Student: The target is a STAS domain-containing protein from Mycobacteriaceae.

Target sequence: MPAEVRACSRHLATVVSVRGEVTAADVDAVVEQVRRFVLPDTAFVLDLSRLTDVAPEGAALLTVIDDDCAAAGVEWALVSGPAAEALLDEPIRDRLLPLVKSVADALHDFADAMTTRRSLLLPMLKRSA

Starting minibinder: MSLEELLKKFRELQELKKIILEAYEQMKKSGKMSEKAYKFFRREMRKIDGRLKRVIREIEAAQ

Modelled complex:
Amino acid sequence: MPAEVRACSRHLATVVSVRGEVTAADVDAVVEQVRRFVLPDTAFVLDLSRLTDVAPEGAALLTVIDDDCAAAGVEWALVSGPAAEALLDEPIRDRLLPLVKSVADALHDFADAMTTRRSLLLPMLKRSA
Amino acid sequence: MSLEELLKKFRELQELKKIILEAYEQMKKSGKMSEKAYKFFRREMRKIDGRLKRVIREIEAAQ
């Protein structure tokens, strides 16, 4: 099945899922479709749990998204899956990608981060105003 | 965004970065640095650094 990219706007994040097969021929198109959803004011989740197969060139999806999120100051999370785990060897492992077990866990982590930020940092910001 | 607004944003982001680093160091010294806390600080620092880079590029473009 050719690769399919779906995006859903959730309360805490944009969730982008890729399903089906990512081939060496398709990888550049998939990367461009996915990266358009990295937005400067919204957290991002890349869900690869529904991939059935991925060529080694699919590692570009991980590196491009990680670089884009870093450059934009965007929090993100990666939901892996059986096919995508093959991409997570070295050198990709050195990036310490933000792996989570599920979309639900990613959203929970983003909510926790908002709570922690508010309780830990907000009083300090108000005093400096 | 005007150059004045960009410079204010830059200073605000620098102050926020300082606050985050201070909170990180305090938690590290207290022995309360869990894996979850470490992930939070790493994520916050990446976010701040990215936003600083964007503001710097905008300041350079405004000159």
């Amino acid at each position: 099945m050719p690769a399919e990219v779906r995006a859903c706007s959730r309360h805490l994040a944009t969730v982008v899922s890729v399903r089906g097969e990512v081939t060496a021929a398709d990888v550049d198109a998939v990367v461009e479709q996915v990266r358009r959803f990295v937005l400067p004011d919204t957290a991002f989740v890349l869900d690869l749990s529904r991939l059935t197969d991925v060529a080694p060139e699919g590692a570009a999806l991980l590196t491009v998204i990680d670089d884009d999120c870093a450059a934009a100051g965007v929090e993100w999370a990666l939901v892996s899956g059986p096919a995508a785990e093959a991409l997570l060897d070295e050198p990709i492992r050195d990036r310490l990608l933000p792996l989570v077990k599920s979309v639900a866990d990613a959203l929970h982590d983003f909510a926790d981060a908002m709570t922690t930020r508010r309780s830990l940092l907000l009083p300090m910001l108000k005093r400096s105003a | 965004m005007s150059l004045e607004e960009l410079l204010k944003k830059f200073r605000e982001l620098q102050e926020l970065k300082k606050i985050i680093l201070e909170a990180y160091e305090q938690m590290k010294k207290s022995g309360k640095m869990s894996e979850k806390a470490y992930k939070f600080f790493r994520r916050e620092m990446r976010k701040i650094d990215g936003r600083l880079k964007r503001v710097i590029r905008e300041i350079e473009a405004a000159q």

Tutor: All structures and effects on binding here are computed, and none has been tested by experiment.

Student: The first round is R51Q, in the binder's second helix, where Arg51 only grazes the target's Ala72 and Gly73. What happens?

Tutor: It is a predicted gain, and is carried forward. Gln51 just brushes Gly73. Elsewhere in the binder, Arg42 gains a hydrogen bond to the target's Arg95 backbone, while Phe40 loses touch with the target's Arg117. These small shifts offer no clear explanation.

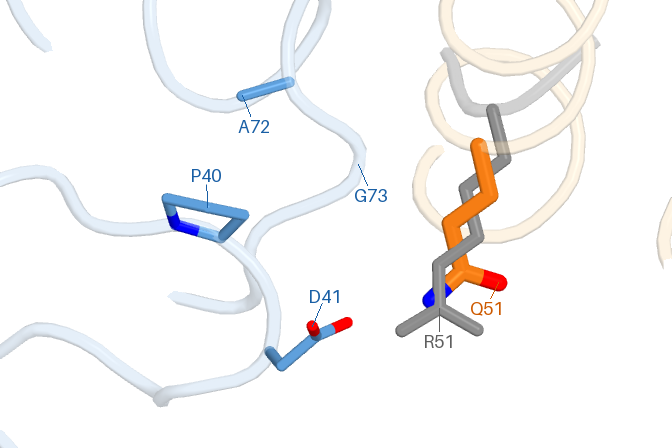
R51Q near the target's Ala72 and Gly73, with the old side chain gray, the new one orange and target residues blue. Throughout, dashed lines are the polar contacts of just the one model drawn; a bond that most other predictions lack is treated as absent in the text.

Student: Next in that helix is E44D. Glu44 forms a salt bridge with the target's Arg117, close to the like-charged Glu75.

Tutor: Predicted affinity falls sharply, and the binder cannot be placed reliably. Aspartate is one carbon shorter and may struggle to reach Arg117 in this particular design, but there are no dependable contacts to check.

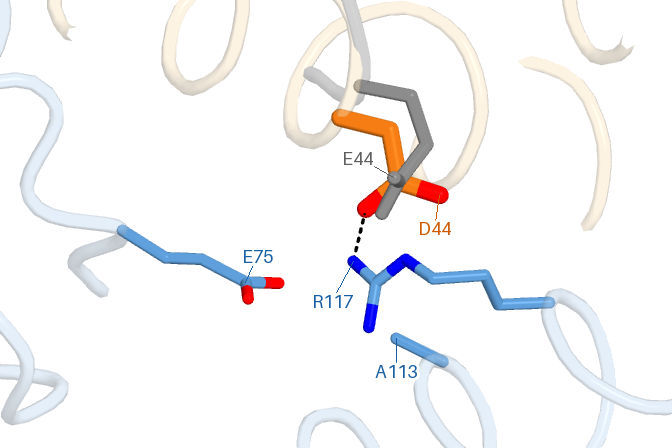
E44D with the target's Glu75, Ala113 and Arg117.

Student: What about G50R? Gly50, also in the second helix, lies lightly against the target's stretch from Ala70 to Gly73.

Tutor: That is a large predicted loss, with no trustworthy binding position. Glycine probably lets the helix approach this stretch closely, leaving no room for arginine.

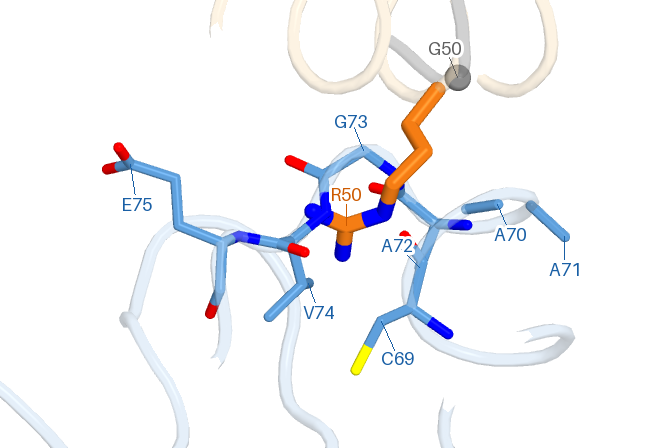
G50R laid onto the earlier design's pose, with target residues Cys69 through Glu75.

Student: And R42Q? Arg42 rests on the target's Leu96 and hydrogen-bonds to the Arg95 backbone.

Tutor: It is expected to reduce affinity greatly, and the arrangement of the complex becomes uncertain. Glutamine may lack the reach or charge that suits this spot.

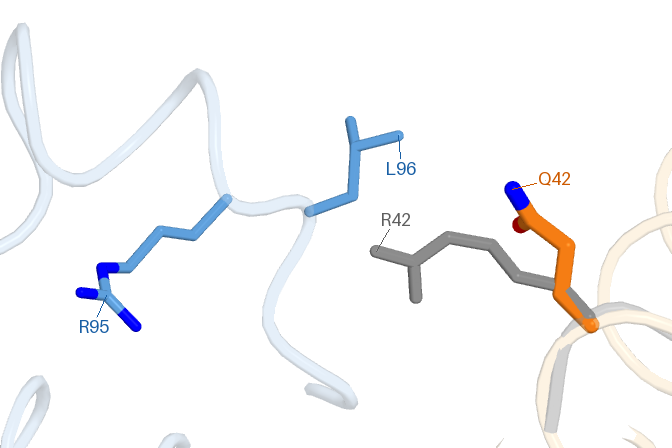
R42Q laid onto the earlier design's pose, beside the target's Arg95 and Leu96.

Student: L16Y is in the first helix, where Leu16 touches the target's Leu121.

Tutor: This one is superior by the score and becomes the best design so far. Tyr16 contacts both Leu121 and Arg117, so the larger ring probably covers more of that target helix. The binder's Arg43 also meets Pro98 and its Gln51 settles against Gly73, although Arg42 loses its backbone hydrogen bond.

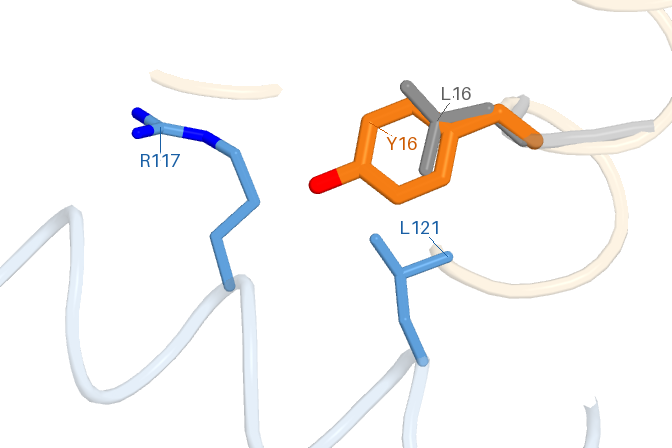
L16Y with the target's Arg117 and Leu121.

Student: One helical turn along is I20N. Ile20 makes only faint contact with the target's Leu120.

Tutor: Predicted affinity is essentially unchanged, so Ile20 stays. Asn20 is just as peripheral, while the binder's Tyr16 adds contacts with Leu120 and Met124. A small polar residue seems tolerable at this edge.

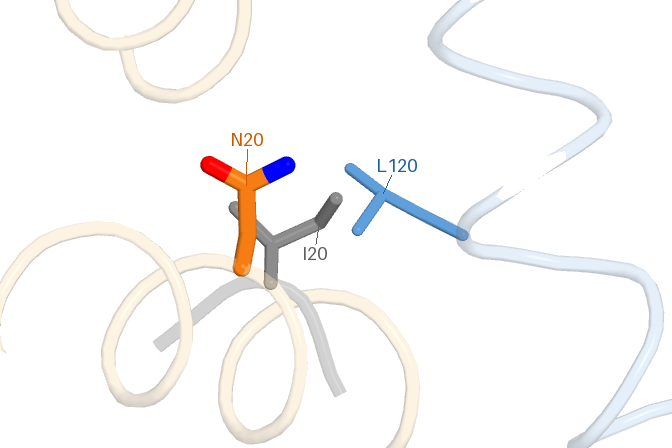
I20N beside the target's Leu120.

Student: How about M33L? Met33 is in the binder's loop and has no lasting contact with the target.

Tutor: The two are about level by the score, and Met33 remains. Leucine also stays clear of the target, which probably explains the indifference.

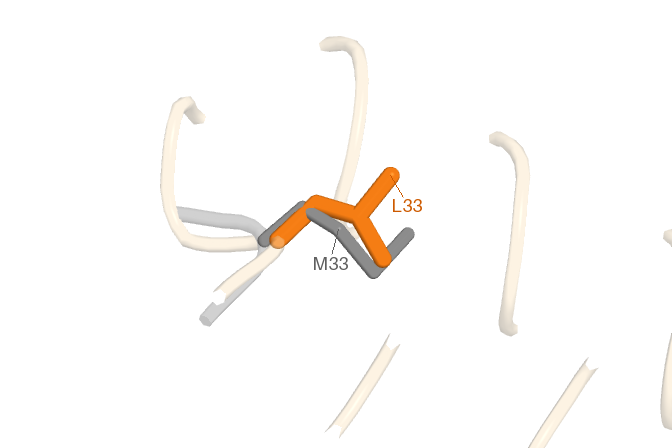
M33L, with no target residue near enough to be drawn.

Student: Back in the second helix, K47Q. Lys47 touches the target's Gly73 and forms a salt bridge with Glu75, but sits near the positive Arg117.

Tutor: It is predicted to diminish binding substantially. Gln47 lies against Gly73 and Glu75 and hydrogen-bonds to Arg117, and the binder's Gln51 bonds to the Gly73 backbone. Yet the salt bridge is gone. Positive charge between the target's Glu75 and the binder's Glu44 may matter more than those additions.

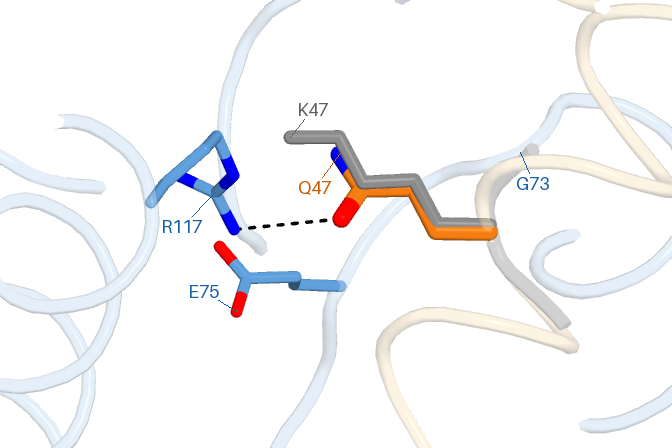
K47Q among the target's Gly73, Glu75 and Arg117.

Student: What does G50D do, where glycine skims the target from Ala70 to Gly73?

Tutor: Predicted affinity drops steeply. Asp50 presses on Ala70 and Ala71, and the binder shifts. Its Arg46 loses a hydrogen bond to the Asp66 backbone and ends up near the target's like-charged Arg95. Even a short side chain seems to displace the helix.

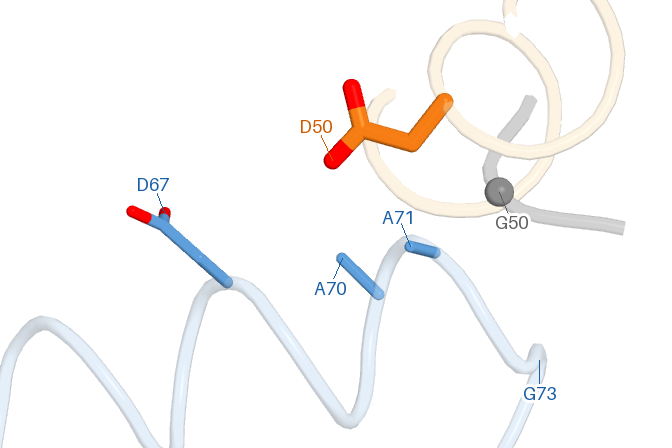
G50D with the target's Asp67, Ala70, Ala71 and Gly73.

Student: Then K47R, replacing the lysine that pairs with the target's Glu75 and touches Gly73.

Tutor: This is expected to enhance affinity, and joins R51Q and L16Y in the best design so far. Arg47 lies against Gly73, Glu75 and Arg117, while the binder's Gln51 gains a hydrogen bond to the Gly73 backbone. No salt bridge with Glu75 appears, but arginine keeps positive charge nearby and offers a broader surface, which may outweigh repulsion from Arg117.

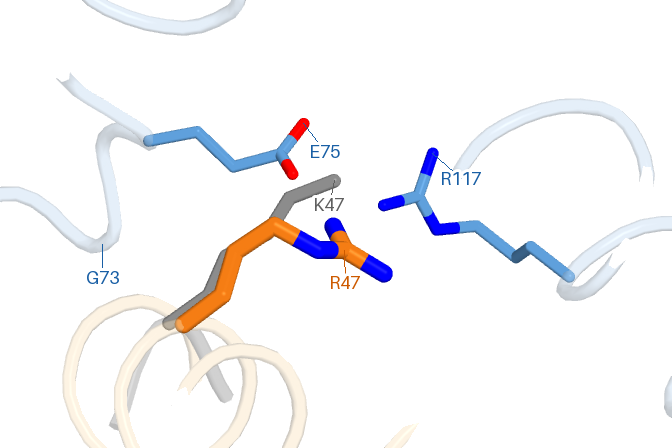
K47R among the target's Gly73, Glu75 and Arg117.

Student: E44D comes up again on this design. Glu44 still pairs with the target's Arg117, near Glu75.

Tutor: This time predicted affinity holds roughly steady, and Glu44 is retained. Asp44 keeps the salt bridge, the binder's Phe40 regains Arg117, and Arg42 bonds to the Arg95 backbone again. Tyr16 and Arg47, both added since the earlier attempt, may steady the site, though their roles cannot be separated.

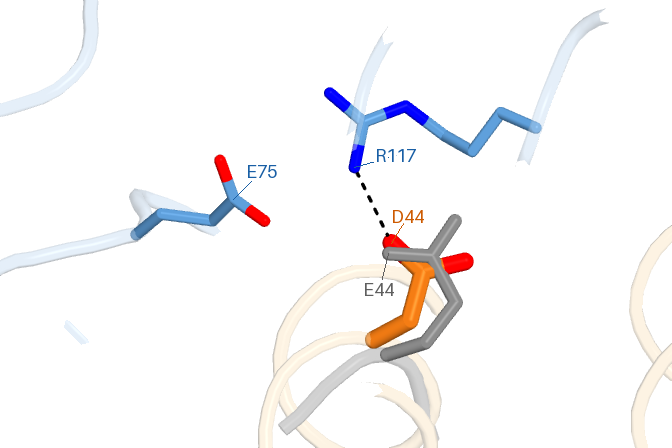
E44D with the target's Glu75 and Arg117.

Student: And A23S? Ala23, in the first helix, is only just in reach of the target's Leu120.

Tutor: There is no appreciable predicted change, so alanine stays. Ser23 makes the same glancing contact, and its hydroxyl appears to add little.

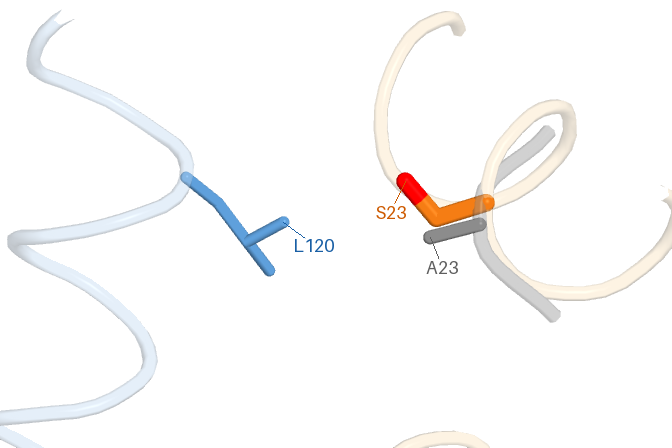
A23S beside the target's Leu120.

Student: R46A is in the second helix. Arg46 forms a salt bridge with the target's Asp66, hydrogen-bonds to its backbone and leans on Ala70.

Tutor: The variant is far inferior by the score. Ala46 has no stable target contact, and the binder's Tyr16 loses Arg117, although Glu44 moves against it. Removing the hold on Asp66 is the likely cause.

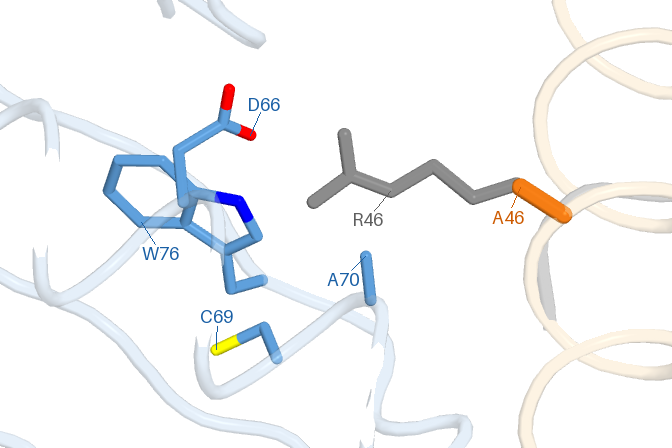
R46A with the target's Asp66, Cys69, Ala70 and Trp76.

Student: What if that same arginine, which grips Asp66 and touches Ala70, is replaced through R46N?

Tutor: The result is another heavy predicted loss. Asparagine can donate hydrogen bonds, but makes no persistent target contact here. The position seems to need length and positive charge.

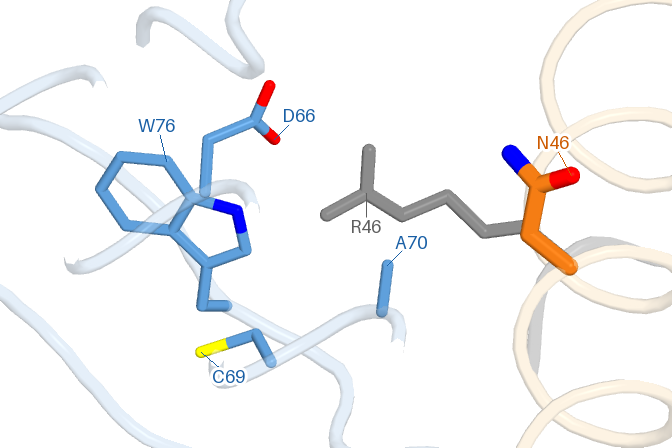
R46N with the target's Asp66, Cys69, Ala70 and Trp76.

Student: Further along is R54S. Arg54 has a salt bridge with the target's Asp41 and a hydrogen bond to the Ala72 backbone.

Tutor: It comes out about even by the score, and Arg54 is kept. Ser54 bonds to the Ala71 backbone instead. That may compensate, or the salt bridge may be worth little, as exposed ones often are.

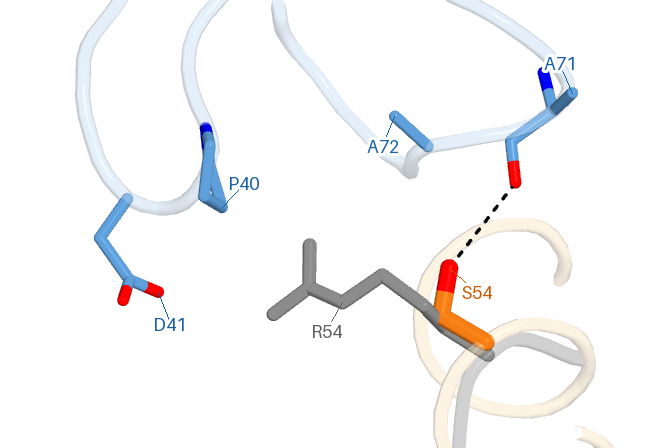
R54S with the target's Pro40, Asp41, Ala71 and Ala72.

Student: What about R47I? Arg47 lies across the target's Gly73, Glu75 and Arg117.

Tutor: Predicted affinity falls. Ile47 keeps Gly73 and Glu75 but misses Arg117, and the binder's Glu44 is no longer close to Glu75. As with glutamine, the missing positive charge is a plausible cause, though the contacts don't explain why this loss is smaller.

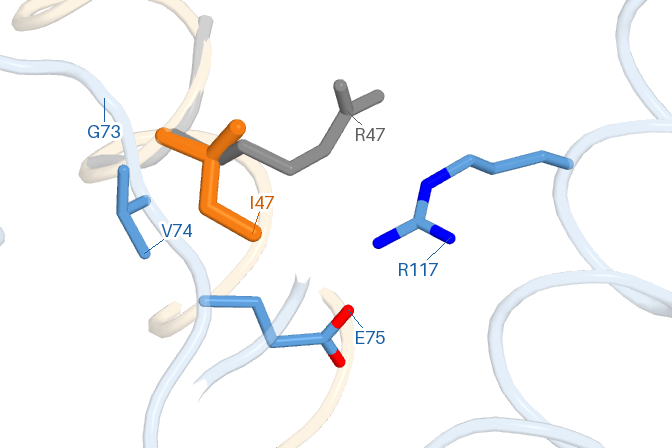
R47I with the target's Gly73, Val74, Glu75 and Arg117.

Student: G50Y puts a ring where glycine lightly meets the target's Ala70 through Gly73.

Tutor: It is predicted to diminish binding severely, and no convincing placement emerges. With positive, negative and aromatic replacements all faring poorly, lack of space is the likeliest reason.

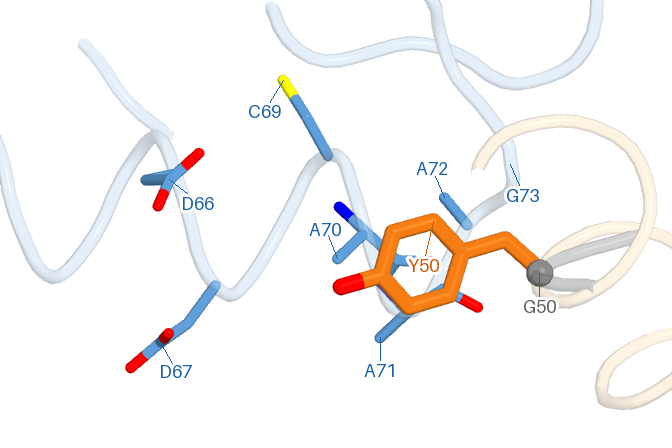
G50Y laid onto the earlier design's pose, with the target's Asp66, Asp67 and Cys69 through Gly73.

Student: And I20H, at the isoleucine that grazes the target's Leu120?

Tutor: It is a predicted loss. His20 grazes Leu120 too, while the distant binder residue Arg54 loses its salt bridge with Asp41. Since R54S gave up that bridge without predicted cost, the contacts leave this unexplained.

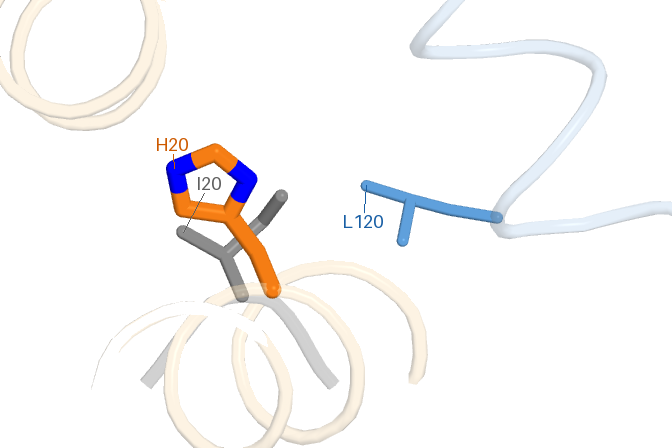
I20H beside the target's Leu120.

Student: Which design is best overall?

Tutor: The one carrying L16Y/K47R/R51Q. It is far superior to the start by the score, and its interface is modelled with confidence.

Final sequence: MSLEELLKKFRELQEYKKIILEAYEQMKKSGKMSEKAYKFFRREMRRIDGQLKRVIREIEAAQ

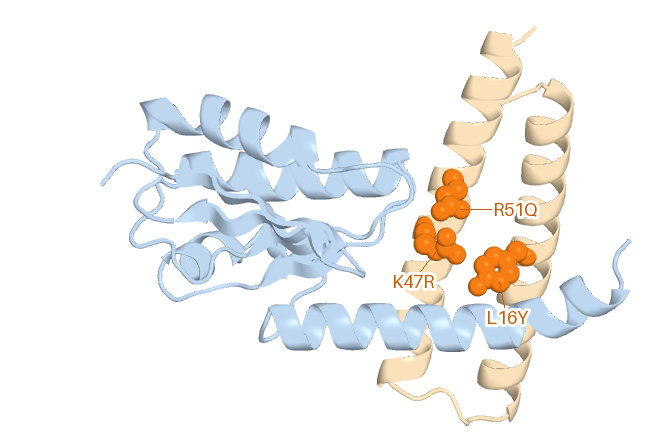
The whole final complex, with the target pale blue, the binder pale orange and the side chains that differ from the start as orange spheres.

Student: So what does this target want from a binder?

Tutor: The predictions favor a second helix with Arg46 reaching the target's Asp66, a positive residue at 47, preferably arginine, beside Glu75, and tiny Gly50 facing Ala70 through Gly73. They also favor glutamine over arginine at 51, next to Gly73, and arginine over glutamine at 42. An acidic residue at 44 pairs with the target's Arg117, with glutamate the safer choice.

Against the target helix bearing Arg117 and Leu121, they favor Tyr16 over leucine. The binder's Ile19 and Phe40 cover nonpolar surface around Leu120, and Lys36 pairs with Asp112, but these were never varied. Positions 23, 33 and 54 tolerate the substitutions tried. The changes to avoid, by these predictions, are bulk at 50, short or neutral residues at 46, loss of charge at 47 and histidine at 20.